# Sequence changes in a nanobody against a Lentisphaerota pyrophosphokinase

## The covered surface and the starting design

The surface that the binder covers combines a helix, rich in both greasy and charged side chains, with the edges of nearby strands and a short loop. It belongs to 2-amino-4-hydroxy-6-hydroxymethyldihydropteridine pyrophosphokinase from Lentisphaerota, an enzyme of folate biosynthesis. The binder is a nanobody, a single antibody domain that contacts its target mainly through three loops, CDR1 to CDR3. Every pose and every outcome below is a structure prediction model's view of the interface, not a laboratory measurement.

Target sequence: MNCWQRWQILQMQSPHSSSTAEQSEQKSTGSFNPVLLSFGGNLDGTMERFERALRRLSMSGFNVLKVSGPLVNPAVGCEPGAGDFTNISVLGDWNGTPLELLDLTQSIEVEEGRPADHPHWVSRTIDIDIILMGFQTIDHPRLKVPHPLAASRDFVLVPSREILPQELMRFLEKA

Starting nanobody sequence: DVQLQASGGGSVQAGGSLRLSCVASQNISSFISMGWYRQVPGSQRERVALIMGQIISYAGSVEGRFTISRDNAKNSIYLQMNNLKPEDSAVYYCRALRLRDYWGQGTQVTVSS

The two are predicted to dock like this:
Amino acid sequence: MNCWQRWQILQMQSPHSSSTAEQSEQKSTGSFNPVLLSFGGNLDGTMERFERALRRLSMSGFNVLKVSGPLVNPAVGCEPGAGDFTNISVLGDWNGTPLELLDLTQSIEVEEGRPADHPHWVSRTIDIDIILMGFQTIDHPRLKVPHPLAASRDFVLVPSREILPQELMRFLEKA
Amino acid sequence: DVQLQASGGGSVQAGGSLRLSCVASQNISSFISMGWYRQVPGSQRERVALIMGQIISYAGSVEGRFTISRDNAKNSIYLQMNNLKPEDSAVYYCRALRLRDYWGQGTQVTVSS
């Protein structure tokens, strides 16, 4: 178990959606569909990875509206050279389906996890979790929204409070 | 399209200060990030400072000496460079990111020992 996985267990267990199962959920597009994402990383170059992820999301139709400041936690008890744990929250507008967004965030995690010297290897160097999609409740085998552990995680709540509208923040806190 | 105009470079003695300015032709709140990069001839361009939403990040070699700031009303970012060293001598470029990269023309900073 690497430092990032151990840190997540110490704060709260985070089930990560992993699926090859196809899910199609047609979403009727309105003018504004707010989505809250949570990013995490602890390796050298975390800020560069976050920037690349935001660019890739933007190129794929996720309209980035706000990016929080970082919440940084020390890498206590980790291997020498491990960086601090850094989390940010991202608010954006998404007019695709929830499962299309999940596919996109998972593809970004895979792209950022592929080391240059071992391109066939994939490791998790960035986590991107879908936390809220407006006031929706989604209960799908691949995707639970609001994220079931979000209300118990300070590394989600603290950055999110900086950028969420008050109504969505209250909804998140009661999830 | 997006135009970035960098200015404020010049020559100073070691220990001196300079303030760089970058003015964008469009509303800077629409960019994912903006920042400063620098390049010495024969080397790759390196990131000096980044501002991305509320995130501010610096290269280790300039942390504590340089400060990036943003003024949305003037569509500008700035780089306050204090306690300058000869190794800070470079062409400094403003960069903005949205769907693609946008680069300014650069401004020369020369620090004499």
């Amino acid at each position: 178990m690497n430092c990032w996985q151990r840190w997540q267990i110490l704060q709260m267990q985070s089930p990560h959606s992993s699926s090859t199962a196809e899910q199609s959920e047609q979403k009727s597009t309105g003018s504004f569909n707010p989505v809250l994402l949570s990013f995490g990383g602890n390796l050298d170059g975390t800020m560069e990875r976050f920037e690349r992820a935001l660019r890739r999301l933007s190129m794929s139709g996720f309209n980035v509206l706000k990016v929080s400041g970082p919440l940084v936690n020390p890498a206590v008890g980790c291997e020498p050279g491990a960086g601090d744990f850094t989390n940010i929250s991202v608010l954006g507008d998404w007019n695709g389906t929830p499962l299309e967004l999940l596919d996109l965030t998972q593809s970004i995690e895979v792209e950022e996890g592929r080391p240059a010297d071992h391109p066939h290897w994939v490791s998790r160097t960035i986590d991107i979790d879908i936390i809220l999609m407006g006031f929706q409740t989604i209960d799908h085998p691949r995707l639970k929204v609001p994220h079931p552990l979000a209300a118990s995680r300070d590394f989600v709540l603290v950055p999110s409070r900086e950028i969420l509208p008050q109504e969505l923040m209250r909804f998140l806190e009661k999830a | 399209d997006v135009q970035l105009q960098a200015s404020g470079g010049g020559s100073v003695q070691a220990g001196g200060s300079l303030r760089l300015s970058c003015v964008a032709s469009q509303n800077i709140s629409s960019f994912i990030s903006m920042g400063w990069y620098r390049q010495v001839p024969g080397s790759q361009r390196e990131r000096v400072a980044l501002i991305m939403g509320q995130i501010i990040s610096y290269a280790g070699s300039v942390e504590g000496r340089f400060t990036i700031s943003r003024d949305n009303a003037k569509n500008s970012i700035y780089l306050q460079m204090n306690n300058l060293k000869p190794e800070d001598s470079a062409v400094y470029y403003c960069r903005a990111l949205r769907l693609r990269d946008y680069w300014g023309q650069g401004t020369q900073v020369t620090v004499s020992s």

Residues are numbered sequentially along each chain, so the nanobody positions do not follow an antibody numbering scheme.

On the target, the main helix presents Met47, Glu48, Phe50, Glu51, Leu54, Arg55, Ser58 and Met59. Beside it lie Val64, Val67, Thr86 and Ile88 on strands, and Ser68, Gly69 and Pro70 in a loop. Glu162 and Ile163, from another helix, complete the patch.

In the starting design, the binder's Ile32 (CDR1) sits against Leu54, and Ser33 (CDR1) hydrogen-bonds to Glu51. Arg47, in the framework, forms a salt bridge with Glu48. In CDR2, Met52 lies against Phe50, Glu51 and Leu54, the backbone of Gln54 pairs with that of Val67, and Ile55 covers Met47 and Ile88. In CDR3, Arg95 forms a salt bridge with Glu51, Asp101 forms one with Arg55, Leu97 lies against Glu51 and Arg55, and Leu99 rests on Ser58. This design is the first incumbent.

## Ile55Thr/Leu99Gln

Seemingly, the Ile55Thr/Leu99Gln variant's affinity for the target is higher than that of the starting design, and it becomes the incumbent. In CDR2, Ile55 covers the target's Met47 and Ile88. Thr55 keeps Met47, exchanges Ile88 for Pro70, and adds a side-chain hydrogen bond to the backbone of Ser68. In CDR3, Leu99 rests on Ser58, whereas Gln99 makes only light contact with Arg55, Ser58 and Met59. Gln54 also gains contact with Ser68. The new hydrogen bond may contribute, but the two changes arrive together and neither can be credited alone.

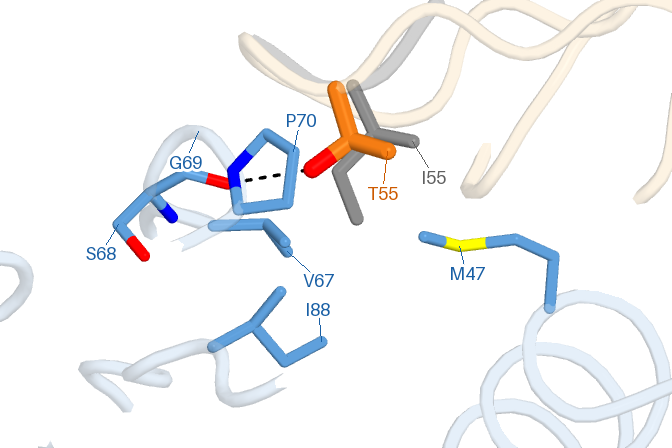
Close-up of Ile55Thr, with the old side chain in gray, the new one in orange, and the target's Met47, Val67, Ser68, Gly69, Pro70 and Ile88 in blue. Here and below, any dashes link polar atoms that lie close in one sampled model; the text counts only contacts that most of the models share.

## Gln54Arg

The Gln54Arg variant is likely to bind the target less avidly than the incumbent, so Gln54 stays. This CDR2 residue joins its backbone to that of the target's Val67 and lies against Ser68. Arg54 shows neither contact and instead forms a salt bridge with Glu162. Opposite charges suit each other there, but the new pair apparently does not repay the contacts given up.

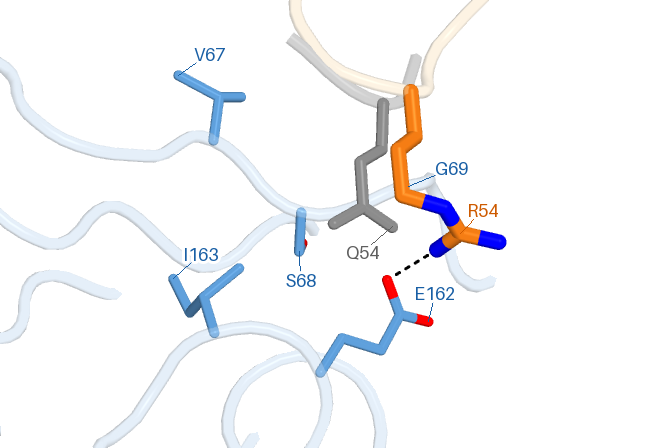
Close-up of Gln54Arg with the target's Val67, Ser68, Gly69, Glu162 and Ile163.

## Asp101Glu

According to the structural model, Asp101Glu increases binding to the target, and the change is carried forward. Position 101 is in CDR3, near the target's Arg55. Asp101 touches that residue only lightly in the incumbent, and so does Glu101. Both side chains carry a negative charge, which suits a positively charged neighbor, and glutamate is longer. That extra reach may help, though the listed contacts do not show how.

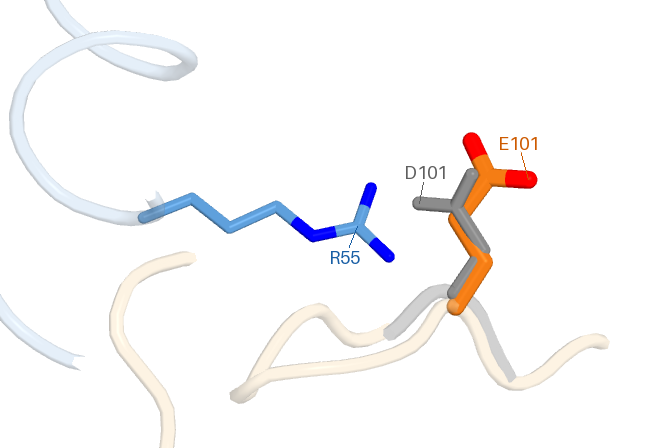
Close-up of Asp101Glu with the target's Arg55.

## Gln99Leu

With Gln99Leu, the association of this binder with the target seems to deteriorate sharply, and Gln99 is kept. The change restores the starting residue at this CDR3 position while leaving Thr55 and Glu101 in place. Gln99 hydrogen-bonds through its backbone to the target's Arg55 and lies against Met59. Leu99 keeps both contacts and adds Ser58, so the contact pattern does not account for the predicted loss. Polarity may matter here, since leucine cannot offer the polar group that glutamine brings to a site bordered by Arg55 and Ser58.

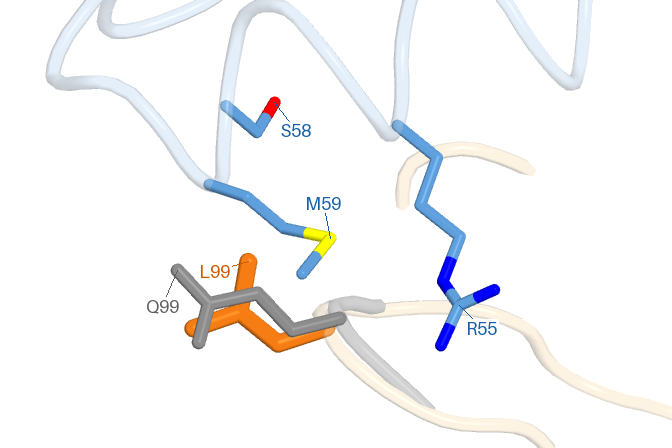
Close-up of Gln99Leu with the target's Arg55, Ser58 and Met59.

## Arg95Ile

For the Arg95Ile variant, predicted affinity for the target is far lower than the incumbent's, and Arg95 remains. In CDR3, Arg95 forms a salt bridge with the target's Glu51. Isoleucine has no charge with which to replace it, which plausibly explains the drop. The position of Ile95 is itself uncertain, so nothing firm can be said about its new contacts.

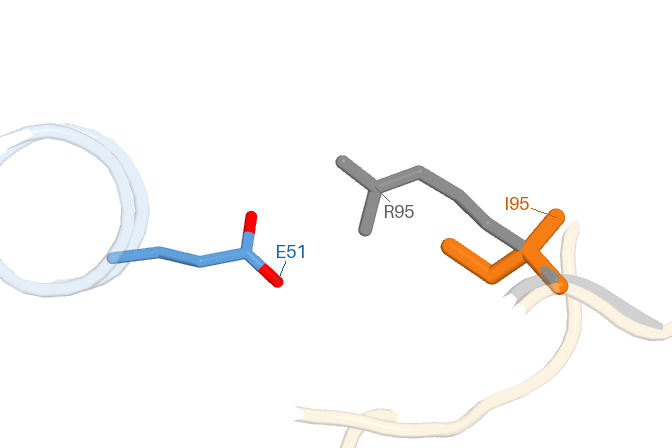
Close-up of Arg95Ile, with the variant laid onto the earlier design's pose, and the target's Glu51.

## Arg95Lys

Seemingly, the Arg95Lys variant's affinity for the target is also much lower than the incumbent's, and the change is dropped. Here the positive charge is preserved, and Lys95 still forms a salt bridge with the target's Glu51. Elsewhere, Ile32 gains contact with Val64, while the backbone hydrogen bond from Gln99 to Arg55 disappears. That loss may contribute. In any case, positive charge alone does not appear to be enough at position 95; the larger head group of arginine seems to matter too.

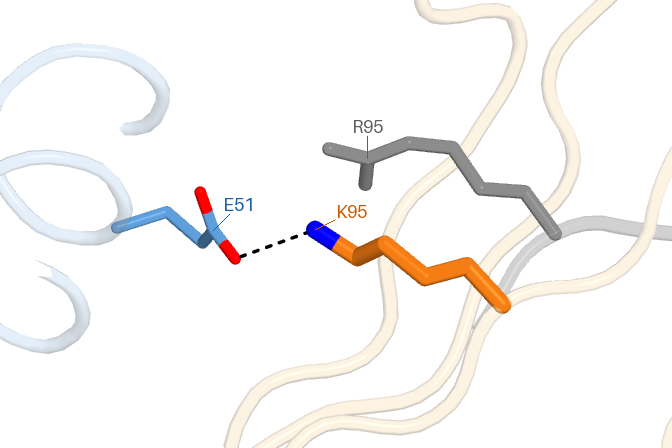
Close-up of Arg95Lys with the target's Glu51.

## Gly53Asn

The Gly53Asn variant is likely to bind the target far less avidly than the incumbent, so Gly53 is retained. This CDR2 glycine only grazes the target's Val67. The placement of Asn53 is too uncertain to assign it contacts. Glycine has no side chain, so one possible reason for the loss is that asparagine brings bulk to a place with little room for it.

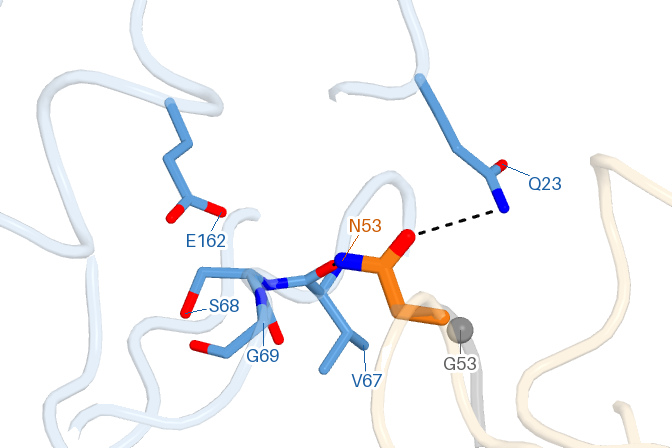
Close-up of Gly53Asn with the target's Gln23, Val67, Ser68, Gly69 and Glu162.

## Met52Leu/Gln54Asn

According to the structural model, Met52Leu/Gln54Asn greatly decreases binding to the target, and neither change is kept. In CDR2, Met52 lies against the target's Glu51 and Leu54; Leu52 touches both and Phe50 as well. Gln54 pairs through its backbone with Val67 and lies against Ser68, but Asn54 retains only a slight contact with Glu162. Further away, Thr55 loses its hydrogen bond to the Ser68 backbone and Gln99 its backbone bond to Arg55, while Ile32 gains Val64 and Gln99 gains a hydrogen bond to Asn63. The lost hydrogen bonds fit the predicted decline, but this variant cannot divide the blame between its two changes.

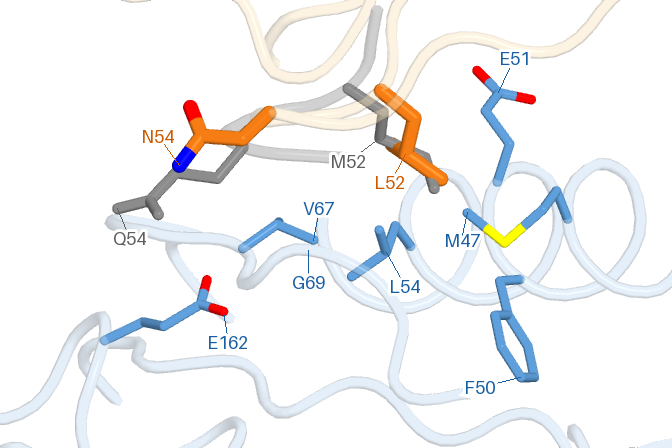
Close-up of Met52Leu/Gln54Asn with the target's Met47, Phe50, Glu51, Leu54, Val67, Gly69 and Glu162.

## Leu50Phe

With Leu50Phe, the association of this binder with the target seems to deteriorate, and Leu50 stays. This CDR2 side chain makes slight contact with the target's Met47 and Glu51, and Phe50 of the binder presses more fully against the same two residues. The added contact therefore does not explain the result. The larger aromatic ring may simply fit less well at this position.

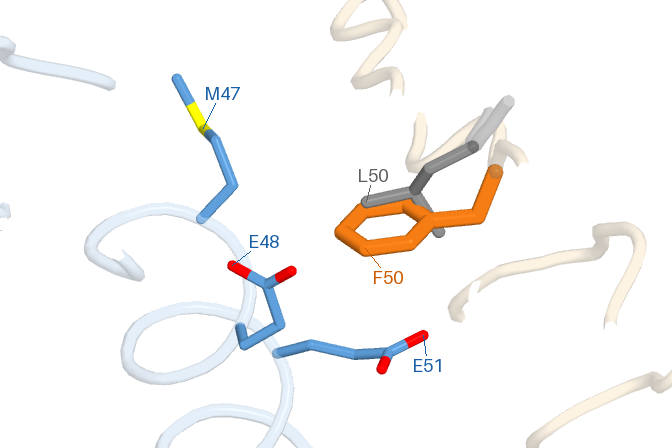
Close-up of the binder's Leu50Phe with the target's Met47, Glu48 and Glu51.

## Met52Leu

For the Met52Leu variant, predicted affinity for the target is far lower than the incumbent's, and Met52 is kept. With Gln54 untouched, this CDR2 change proves costly by itself in the prediction. Met52 lies against the target's Glu51 and Leu54, whereas Leu52 has no reliable placement. Both side chains are hydrophobic, so greasiness alone does not seem to suffice; methionine's longer, more flexible chain may suit the site better.

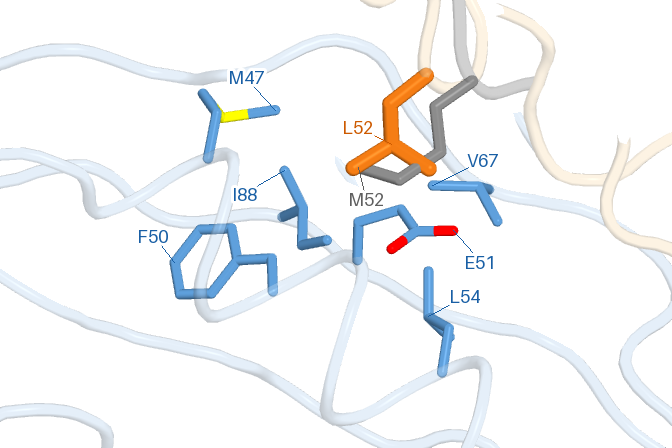
Close-up of Met52Leu with the target's Met47, Phe50, Glu51, Leu54, Val67 and Ile88.

## Arg100Lys

Seemingly, the Arg100Lys variant's affinity for the target is about the same as the incumbent's, and Arg100 is left in place. This CDR3 residue has only a slight contact with the target's Arg55, and Lys100 has the same. The change preserves positive charge at a position that engages the target weakly, which is consistent with a neutral outcome.

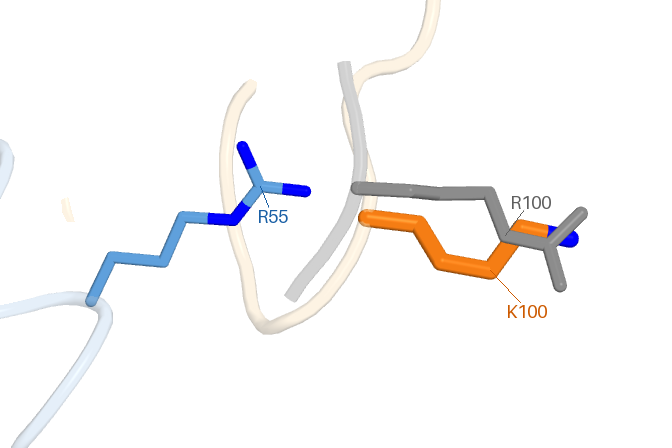
Close-up of Arg100Lys with the target's Arg55.

## Ser57Asp

The Ser57Asp variant is likely to bind the target more avidly than the incumbent, and Asp57 is carried forward. Position 57 is in CDR2, where Ser57 only skims the target's Met47. Asp57 makes fuller contact with it. The larger side chain may account for that contact, but no partner for its negative charge appears, so the reason for the predicted gain remains open.

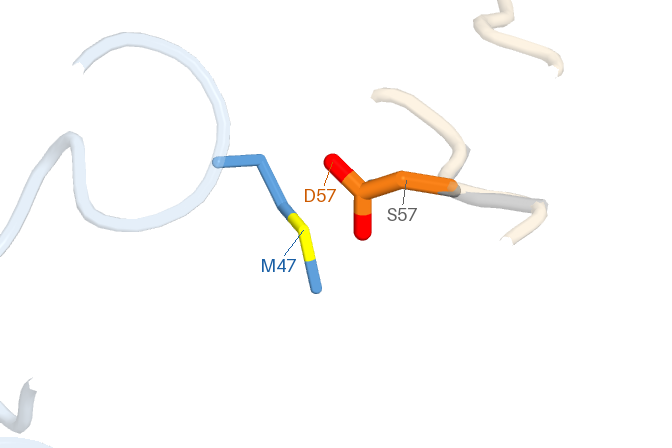
Close-up of Ser57Asp with the target's Met47.

## Met52Ile/Glu101Ala

According to the structural model, Met52Ile/Glu101Ala greatly decreases binding to the target, and both changes are rejected. Met52, in CDR2, lies against the target's Glu51 and Leu54; Glu101, in CDR3, lightly touches Arg55. Neither replacement is placed reliably. Isoleucine is shorter and branched, and alanine removes a negative charge near Arg55. Either could plausibly hurt, and the pair leaves their shares unresolved.

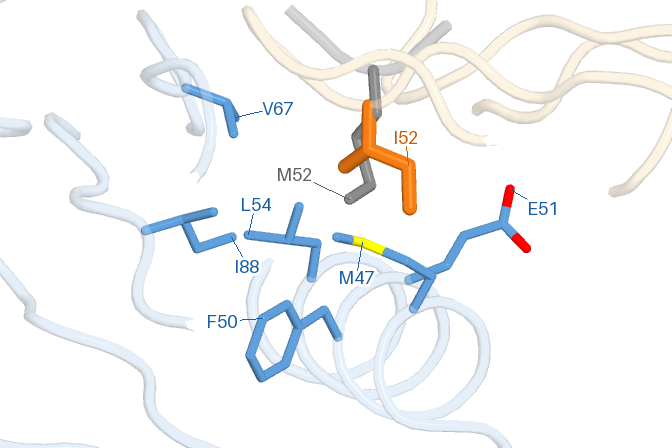
Close-up of Met52Ile, with the variant laid onto the earlier design's pose, and the target's Met47, Phe50, Glu51, Leu54, Val67 and Ile88.

## Thr55Trp

With Thr55Trp, the association of this binder with the target seems to improve, and Trp55 enters the incumbent. In CDR2, Thr55 lies against the target's Met47 and hydrogen-bonds to the Ser68 backbone. Trp55 gives up that bond but covers Met47, Phe50, Pro70, Thr86 and Ile88. Leu50 and Met52 of the binder also gain contact with Met47. A large aromatic side chain suits this mostly hydrophobic patch, and its broader coverage probably outweighs the lost hydrogen bond.

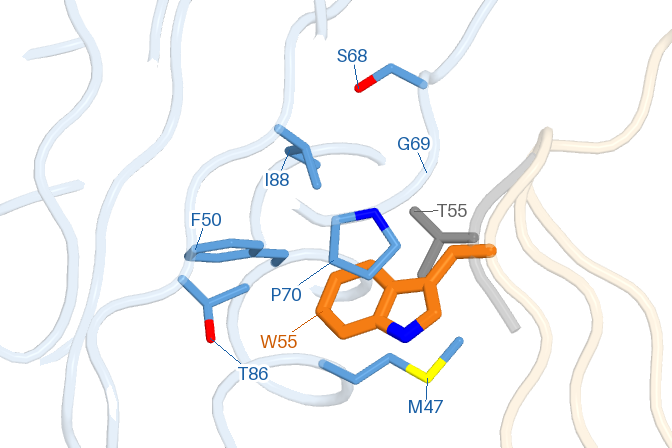
Close-up of Thr55Trp with the target's Met47, Phe50, Ser68, Gly69, Pro70, Thr86 and Ile88.

## Gly53Thr

For the Gly53Thr variant, predicted affinity for the target is far lower than the incumbent's, and Gly53 remains. Thr53 rests more firmly on the target's Val67 than this CDR2 glycine does, and Leu50 gains Glu51. Against that, Ile32 loses Arg55, and the binder's Asp57 now lies near Glu48, a residue of like charge. That repulsion may contribute to the loss, as may the bulk added at position 53.

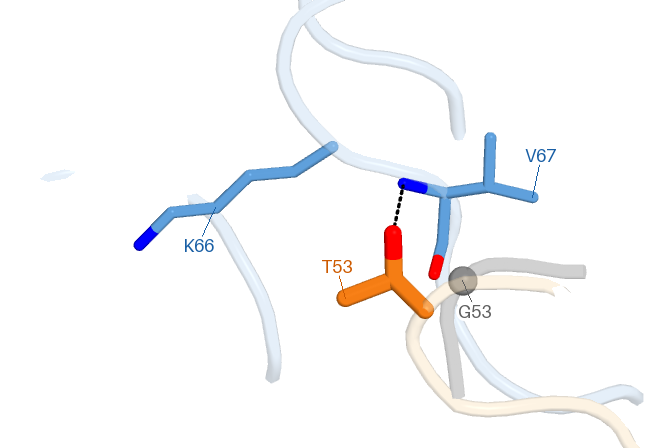
Close-up of Gly53Thr with the target's Lys66 and Val67.

## Leu50Ile/Gly53Leu

Seemingly, the Leu50Ile/Gly53Leu variant's affinity for the target is much lower than the incumbent's, and neither change is adopted. Both positions are in CDR2: Leu50 lies against the target's Met47, and Gly53 lightly touches Val67. Neither new side chain can be placed reliably, so the contacts offer no explanation. The bulk of leucine in place of glycine is one possible cause, but the paired changes cannot be separated.

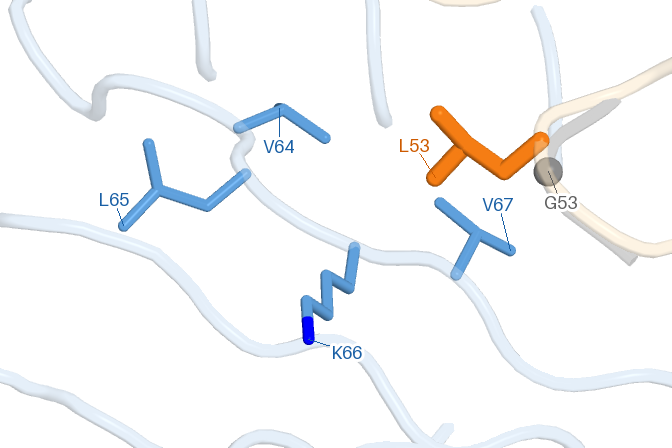
Close-up of Gly53Leu, with the variant laid onto the earlier design's pose, and the target's Val64, Leu65, Lys66 and Val67.

## Gly53Arg/Arg98Lys

The Gly53Arg/Arg98Lys variant is likely to bind the target far less avidly than the incumbent, which therefore stands. In CDR2, Arg53 makes only slight contact with the target's Lys66 and Val67. In CDR3, Arg98 grazes Arg55, while Lys98 grazes Ser58 instead. Gln54 loses both its backbone pairing with Val67 and its contact with Ser68, and Ile32 loses Arg55; Leu50 gains Glu51. Placing Arg53 near the like-charged Lys66 is unfavorable chemistry, although the effect of Arg98Lys is not isolated.

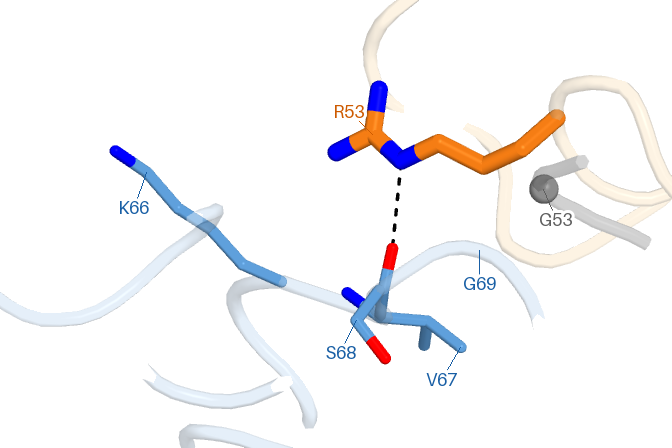
Close-up of Gly53Arg, with the old binder laid onto the new pose, and the target's Lys66, Val67, Ser68 and Gly69.

## Gln54Thr/Trp55Ile

According to the structural model, Gln54Thr/Trp55Ile greatly decreases binding to the target, and the incumbent is unchanged. Both changes are in CDR2. Thr54 loses the backbone pairing with the target's Val67 and the contact with Ser68, gaining a side-chain hydrogen bond to the Gly69 backbone. Ile55 still covers Met47, Pro70 and Ile88 and adds Gly69, but loses Phe50 and Thr86. Leu50 and Met52 also lose Met47, Ile32 loses Arg55, and Asp57 comes near the like-charged Glu48. The smaller hydrophobic surface of isoleucine is a plausible factor, but the two changes remain entangled.

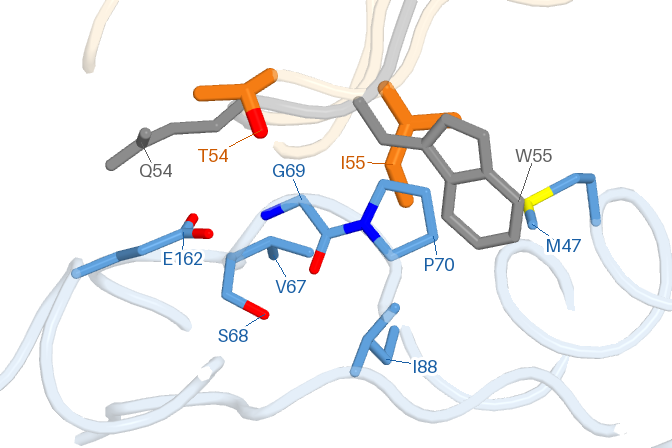
Close-up of Gln54Thr/Trp55Ile with the target's Met47, Val67, Ser68, Gly69, Pro70, Ile88 and Glu162.

## The overall best design

The best design carries Ile55Trp, Ser57Asp, Leu99Gln and Asp101Glu relative to the start, and its predicted affinity is far higher. Its modelled interface is confident. Trp55 spans the hydrophobic patch, while Gln99 hydrogen-bonds through its backbone to the target's Arg55 and through its side chain to the backbone of Ser58.

Final nanobody sequence: DVQLQASGGGSVQAGGSLRLSCVASQNISSFISMGWYRQVPGSQRERVALIMGQWIDYAGSVEGRFTISRDNAKNSIYLQMNNLKPEDSAVYYCRALRQREYWGQGTQVTVSS

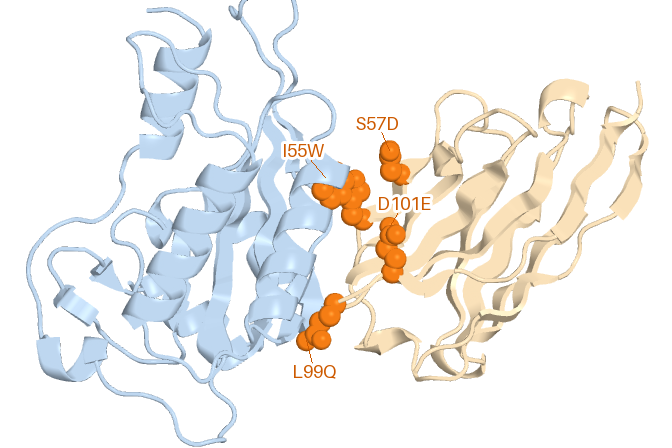
The whole final complex, with the target in pale blue, the binder in pale orange, and the side chains that differ from the start as orange spheres.

## What this target wants from a binder

The predictions favor a broad hydrophobic contact in CDR2, flanked by well-matched charges. Position 55 is best filled by a large aromatic side chain that covers Met47, Phe50, Pro70, Thr86 and Ile88 of the target. Position 52 favors methionine: leucine alone is predicted to be much worse, and isoleucine fares badly in a paired change. Leucine is also the best residue tried at position 50.

Position 53 should stay glycine. Asparagine and threonine each bring a large predicted loss alone, and leucine and arginine do so in combinations. At position 54, glutamine is preferred to arginine, and its backbone pairing with Val67 seems worth protecting; asparagine and threonine were tried only alongside other changes. Aspartate is favored over serine at position 57, for reasons the contacts leave unclear.

In CDR3, position 95 calls for arginine opposite Glu51, since neither isoleucine nor lysine is an adequate substitute in the predictions. Position 99 favors polar glutamine over leucine, and position 101 favors glutamate over aspartate near Arg55. Position 100 tolerates either arginine or lysine.

Ile32, Ser33, Arg47 and Leu97 also contact the target in the final model, but no change tests them, so keeping them is a cautious choice rather than a demonstrated need. Above all, the predictions advise against adding bulk at Gly53, giving up the charge pair at Arg95, or judging a change by its contacts alone: several variants keep or gain contacts and are still predicted to bind less well.